Side-chain changes in a minibinder modelled against FlhE

The starting design is a 73-residue minibinder that sits along an exposed strand of its target, the flagellar protein FlhE from Gammaproteobacteria.

Target sequence: MLTNKSTNYALTIPVLGPVPAGSVITSVNYSWNLSTLPSGLTVSLCHDTTATCVNVTSSKNGSVSNFNGLDANKKFIYVFRVSGSGSIFPVAYGMSDQVIVNYN

Starting design: MILITAIPIDEDGDDVVVEIRIRYDDDSFAPLRLRYKKTDTPQQVRDMVGRRVRALVGDVPRTDFSFAIYLAQ

Binder strand 5 pairs with the target through backbone hydrogen bonds, running from F67 to the terminal Q73 alongside target residues D97 to Y103. From binder helix 1, P42 and R46 reach the side chains of target I100 and Q98. Binder strands 1 and 2 meet the target loop spanning P14 to V19. Every structure and every effect on binding described here is computed, and none is measured. Each step mutates the best design so far, called the parent sequence, and is compared with it.

The first step is R46L, and its evaluation predicts poorer binding to the target. In the parent, this helix arginine lies against target Q98 and hydrogen bonds to it. Leucine is shorter and has no polar group to offer the glutamine amide, which may be why the mutant cannot be placed reliably on the target.

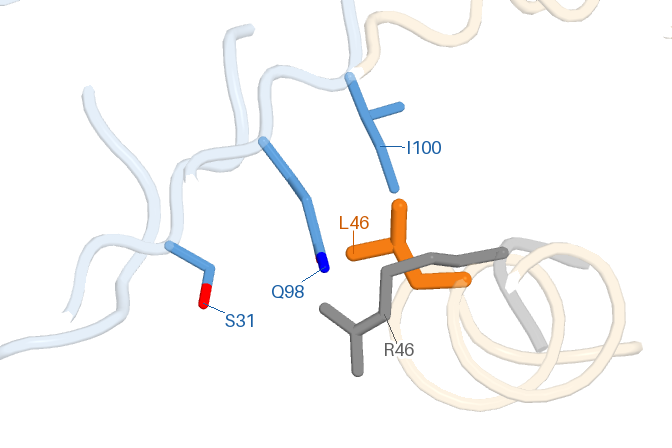
R46L near target S31, Q98 and I100, with the old side chain in gray, the new one in orange and target residues in blue. Here and below, any dashes link polar atoms that lie close in one sampled model; a bond that most other predictions lack is treated as absent in the text.

When P42A is introduced, the complex is predicted to be weaker. The proline ring in helix 1 rests on target I100, and alanine offers less hydrocarbon to cover that branched side chain. Lost packing is a plausible cause, although the mutant yields no dependable structure in which to check it.

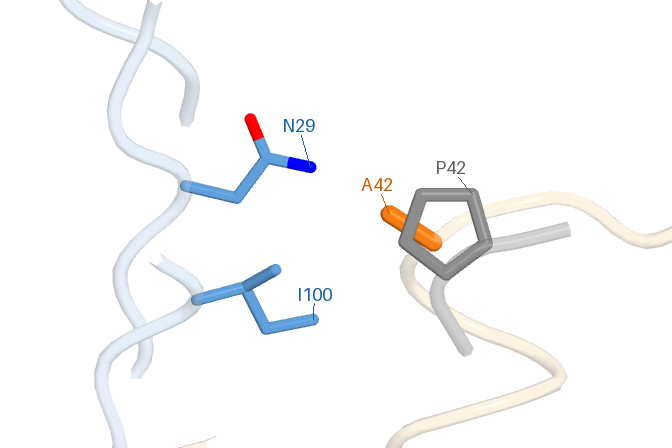
P42A beside target N29 and I100.

With L71E, the binder is expected to engage the target less readily, and its placement becomes uncertain. L71, in strand 5, pairs with the backbone of target V101 and Y103 while its side chain touches I100. Glutamate could make the same backbone bonds, so the likelier problem is a charge set against a nonpolar surface.

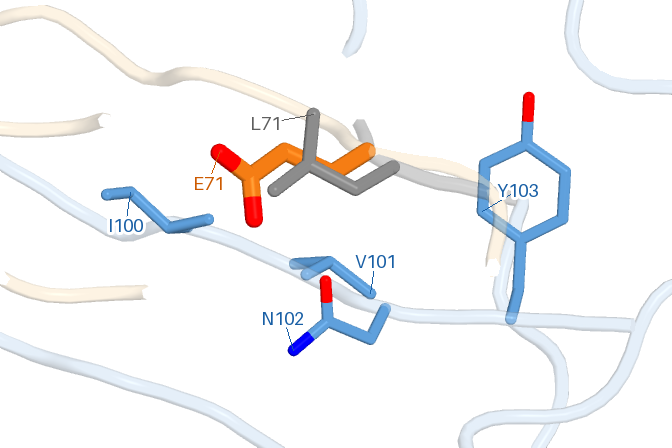
L71E with target I100, V101, N102 and Y103.

The A55E+Y70H mutant is predicted to bind less avidly than the parent sequence, and no reliable complex emerges. Binder A55, in helix 1, has no steady contact with the target, whereas Y70, in strand 5, lies against target V19, V101 and Y103. That makes the smaller, more polar histidine the natural suspect, but this step cannot separate the two mutations.

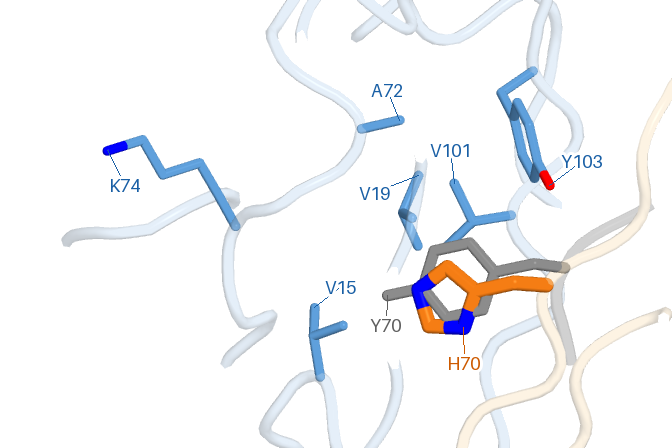
Y70H among target V15, V19, A72, K74, V101 and Y103.

For P42F, the calculation suggests essentially unchanged binding. Phenylalanine rests on target I100 as proline does. Taken with the alanine result, this suggests that the position needs enough nonpolar surface to cover the isoleucine, but gains nothing from a larger ring. The parent keeps its proline.

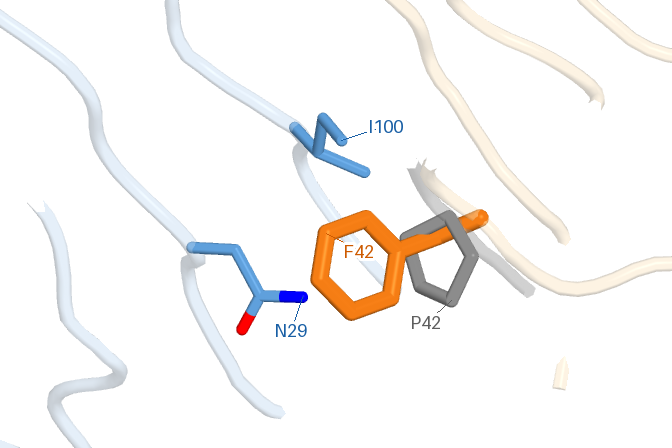
P42F next to target N29 and I100.

When F67W+L71N is introduced, the modelled complex is weaker and has no well-defined arrangement. Both positions belong to the pairing strand, where F67 lies against target Q98 and L71 against I100. Tryptophan adds bulk at the first site and asparagine puts a polar amide at the second. The latter echoes L71E, though either mutation could be responsible.

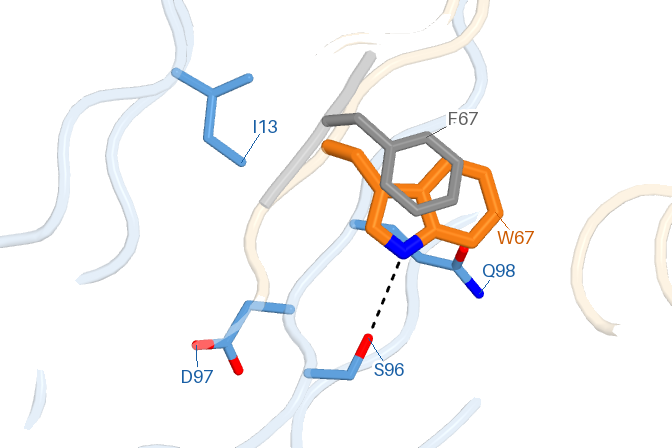
F67W with target I13, S96, D97 and Q98.

Given R46K, the binder is predicted to bind much as before. Lysine preserves both the packing and the hydrogen bond with target Q98, and elsewhere binder Y70 picks up contact with target A72, including a hydrogen bond to its backbone. Since lysine is tolerated and leucine is not, a long hydrogen-bond donor seems to be what matters. The mutation is not carried forward.

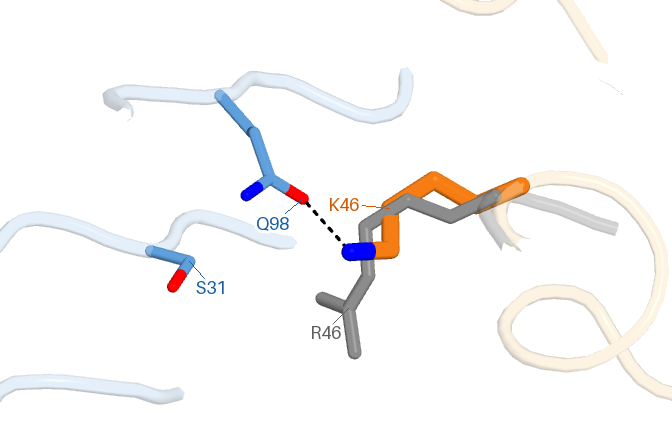
R46K alongside target S31 and Q98.

The I7V+Q73T mutant is expected to bind less avidly than the parent sequence. Binder I7, in strand 1, touches target V19. Q73 hydrogen bonds to target T26, lies against N102, Y103 and N104, and pairs with the backbone of Y103. Both replacements are shorter and may fall short of these partners, but the complex is too uncertain to show which matters.

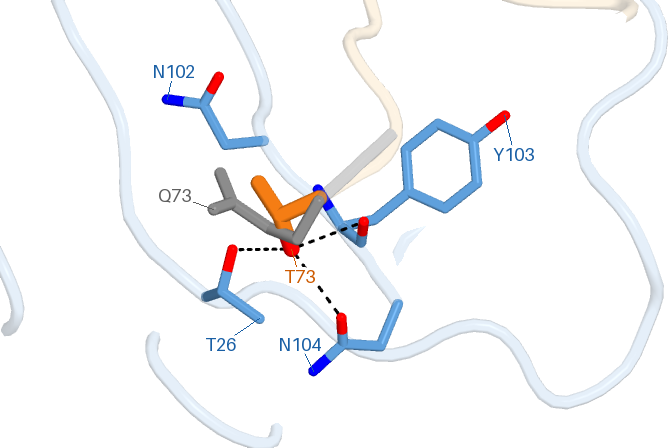
Q73T near target T26, N102, Y103 and N104.

Modelling Y70K points to poorer binding, with no trustworthy placement of the binder. Here position 70 changes alone, trading a broad aromatic ring for a flexible, charged chain. The patch formed by target V19, V101 and Y103 is largely nonpolar and probably suits the ring better.

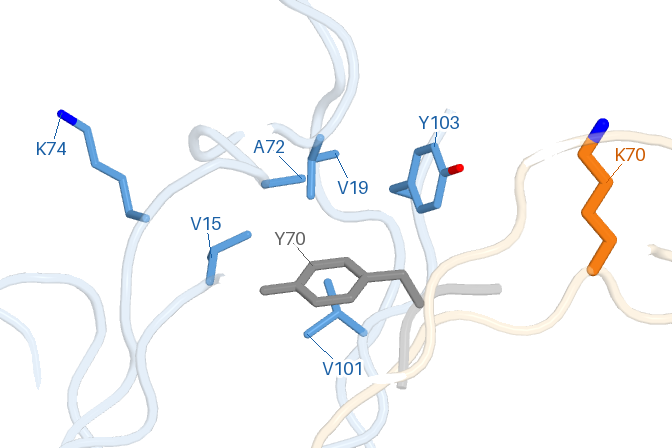
Y70K laid onto the parent's pose, with target V15, V19, A72, K74, V101 and Y103.

When Q43W is introduced, the complex is predicted to be tighter. The glutamine in helix 1 has no steady contact with the target, but tryptophan reaches target N29, S31 and I100. Its large, flat ring appears to extend the cover that binder P42 and L71 provide around I100. A hydrogen bond from the backbone of binder R62 to target S96 is lost, yet the mutant becomes the parent sequence.

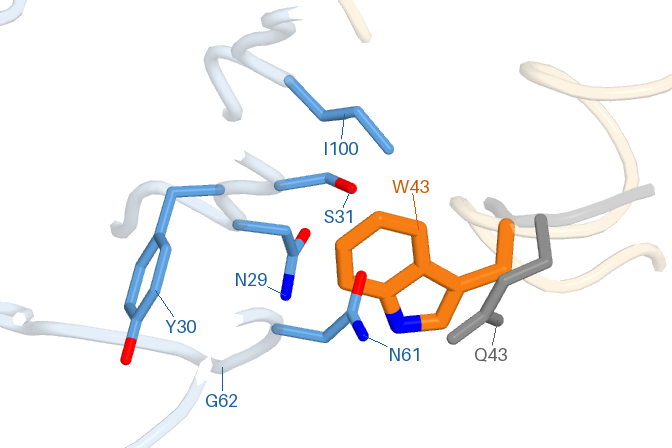
Q43W with target N29, Y30, S31, N61, G62 and I100.

With F65Y+I69W, the binder is expected to bind far less readily, and it no longer settles into a credible complex. In the parent, the backbone of F65 bonds to target S96 and D97, while I69 pairs with V99 and V101 and touches I100. A tryptophan in the middle of strand 5 might crowd the pairing, but the added hydroxyl at position 65 cannot be excluded as a cause.

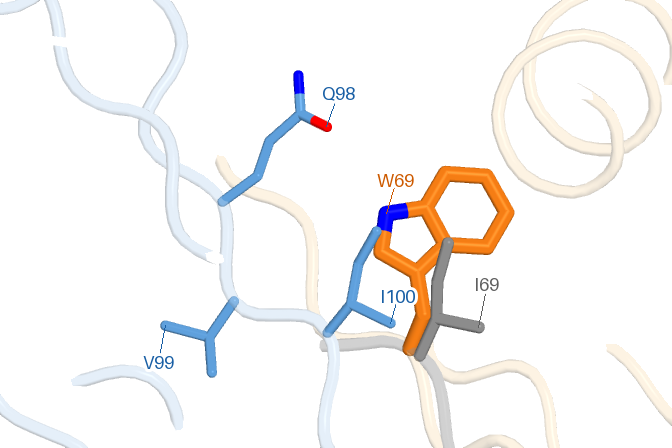
I69W against target Q98, V99 and I100.

The Y70H mutant, now made alone, is predicted to bind less avidly than the parent sequence. Histidine retains the tyrosine's contacts with target V15, V19, V101 and Y103 and its hydrogen bond to the backbone of target A72. It loses the packing against that alanine, while binder I7 gains contact with target P18. The smaller, more polar ring presumably covers the same patch less well.

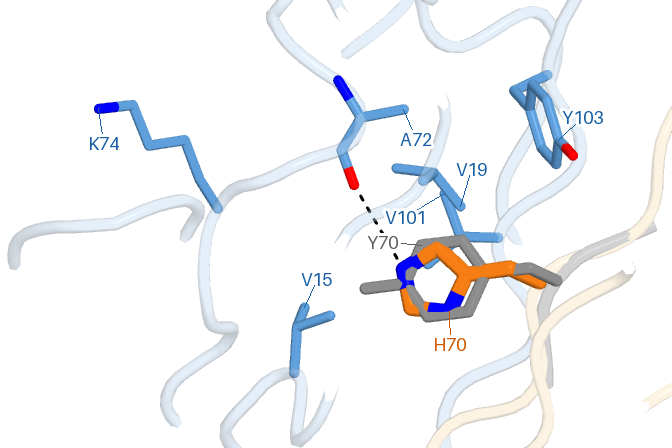
Y70H surrounded by target V15, V19, A72, K74, V101 and Y103.

Evaluating I7F suggests about the same binding as the parent. Isoleucine touches target V19, whereas phenylalanine lies over G17 and P18 of the same loop. One nonpolar contact seems to be exchanged for another of similar value, and the isoleucine stays.

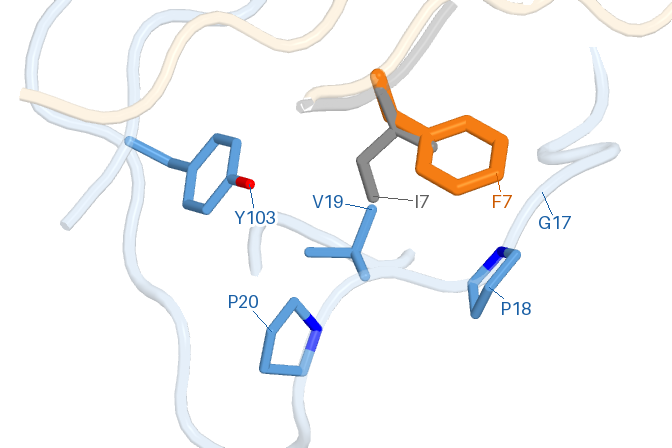
I7F beside target G17, P18, V19, P20 and Y103.

When T5S+F67E is introduced, the predicted complex is tighter. Serine in strand 1 still touches target L16 but lacks the threonine's hydrogen bond to its backbone, and binder R23 also loses contact with L16. Glutamate keeps the phenylalanine's backbone pairing with target D97 and V99 and its packing on Q98, and adds a hydrogen bond to that glutamine. The pairing also lengthens, with binder D64 bonding to the backbone of target G94 and M95, and binder F65 to that of M95. A polar partner for Q98 is an attractive explanation, but neither mutation is tested alone. Both enter the parent sequence.

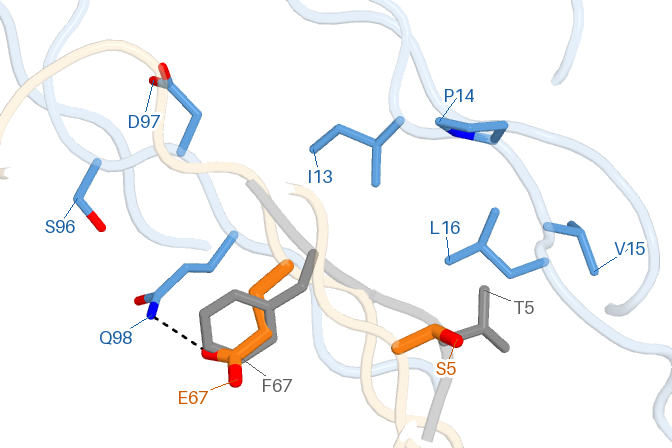
F67E and T5S with target I13, P14, V15, L16, S96, D97 and Q98.

With Y70H made in this new parent, the binder is predicted to bind far less readily. Histidine touches the same target residues as tyrosine, namely V15, V19, V101 and Y103, so the local contacts do not explain the size of the drop. Further away, binder D64 loses its pairing with target G94 and M95, and binder T63 leaves M95, while binder R21 and R23 gain contacts with the loop around target L16. The ring at position 70 may therefore influence how the whole strand sits.

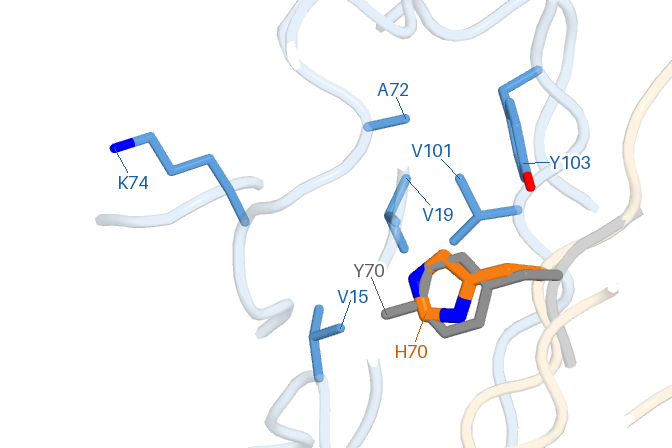
Y70H in the T5S+Q43W+F67E background, with target V15, V19, A72, K74, V101 and Y103.

The S66N mutant is expected to bind less avidly than the parent sequence. This serine in strand 5 only grazes target L11, I13 and D97, and asparagine makes no steady contact. Binder T63 and D64 lose their contacts with target M95, and binder P42 leaves target N29. New contacts from binder M1 and S5 to target L11, P14 and L16 apparently do not compensate. The larger side chain may disturb this end of the strand pairing.

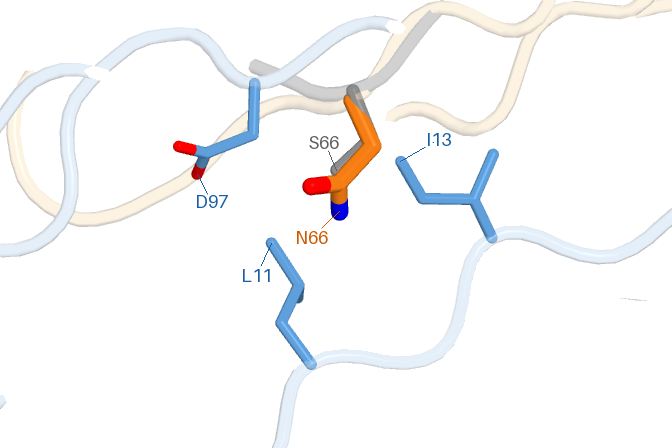
S66N near target L11, I13 and D97.

The prediction for P42W is far poorer binding. Tryptophan touches target N29 and I100 just as the proline does, but the binder shifts and the neighbouring W43 loses its contacts with target N29, S31 and I100. The adjacent tryptophans probably compete for one surface. Phenylalanine was tolerated here when position 43 was still glutamine, so the bulk allowed may depend on the neighbour.

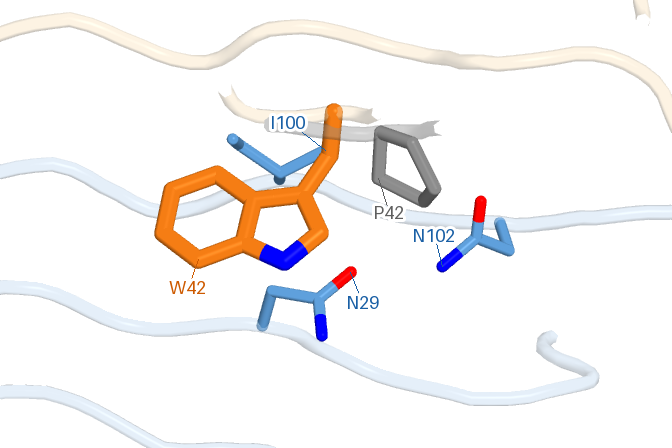
P42W with target N29, I100 and N102.

When V18L is introduced, the complex is predicted to be much tighter, and the mutation is kept. Neither valine nor leucine at this position in binder strand 2 makes steady contact with the target, so the interface contacts do not explain the gain. Leucine might improve the binder's internal packing and steady its binding surface, but that is conjecture.

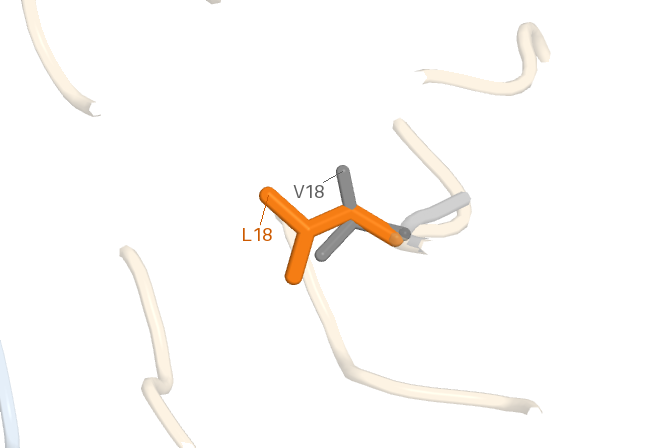
V18L in the binder, with no target residue close enough to be drawn.

The best design overall carries T5S+V18L+Q43W+F67E. Its interface is modelled with confidence, and it is predicted to bind far better than the starting design.

Final sequence: MILISAIPIDEDGDDVVLEIRIRYDDDSFAPLRLRYKKTDTPWQVRDMVGRRVRALVGDVPRTDFSEAIYLAQ

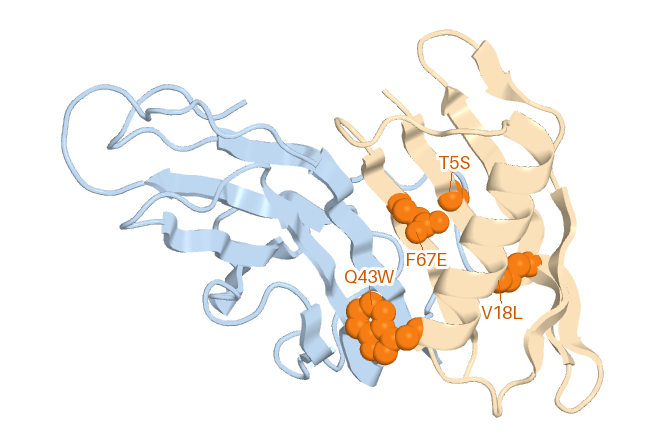
The whole final complex, with the target in pale blue, the binder in pale orange and the side chains that differ from the start as orange spheres.

The predictions favor a binder that pairs with the target backbone from G94 to Y103, here through binder residues 64 to 73, and matches the side chains along that stretch. Target I100 favors nonpolar cover, supplied by binder P42, I69 and L71 and by a tryptophan at 43 that also reaches target N29 and S31. Target Q98 favors hydrogen-bonding partners: arginine or lysine at binder position 46, and possibly glutamate at 67, whose benefit is seen only together with T5S. The patch of target V15, V19, V101 and Y103 prefers tyrosine at binder position 70, while the loop around target P18 accepts isoleucine or phenylalanine at 7. Away from the interface, leucine is favored over valine at binder position 18.

The predictions argue against histidine or lysine at binder position 70, glutamate at 71, leucine at 46 and asparagine in place of the small serine at 66. At position 42 they disfavor both shrinking to alanine and placing a second tryptophan beside W43.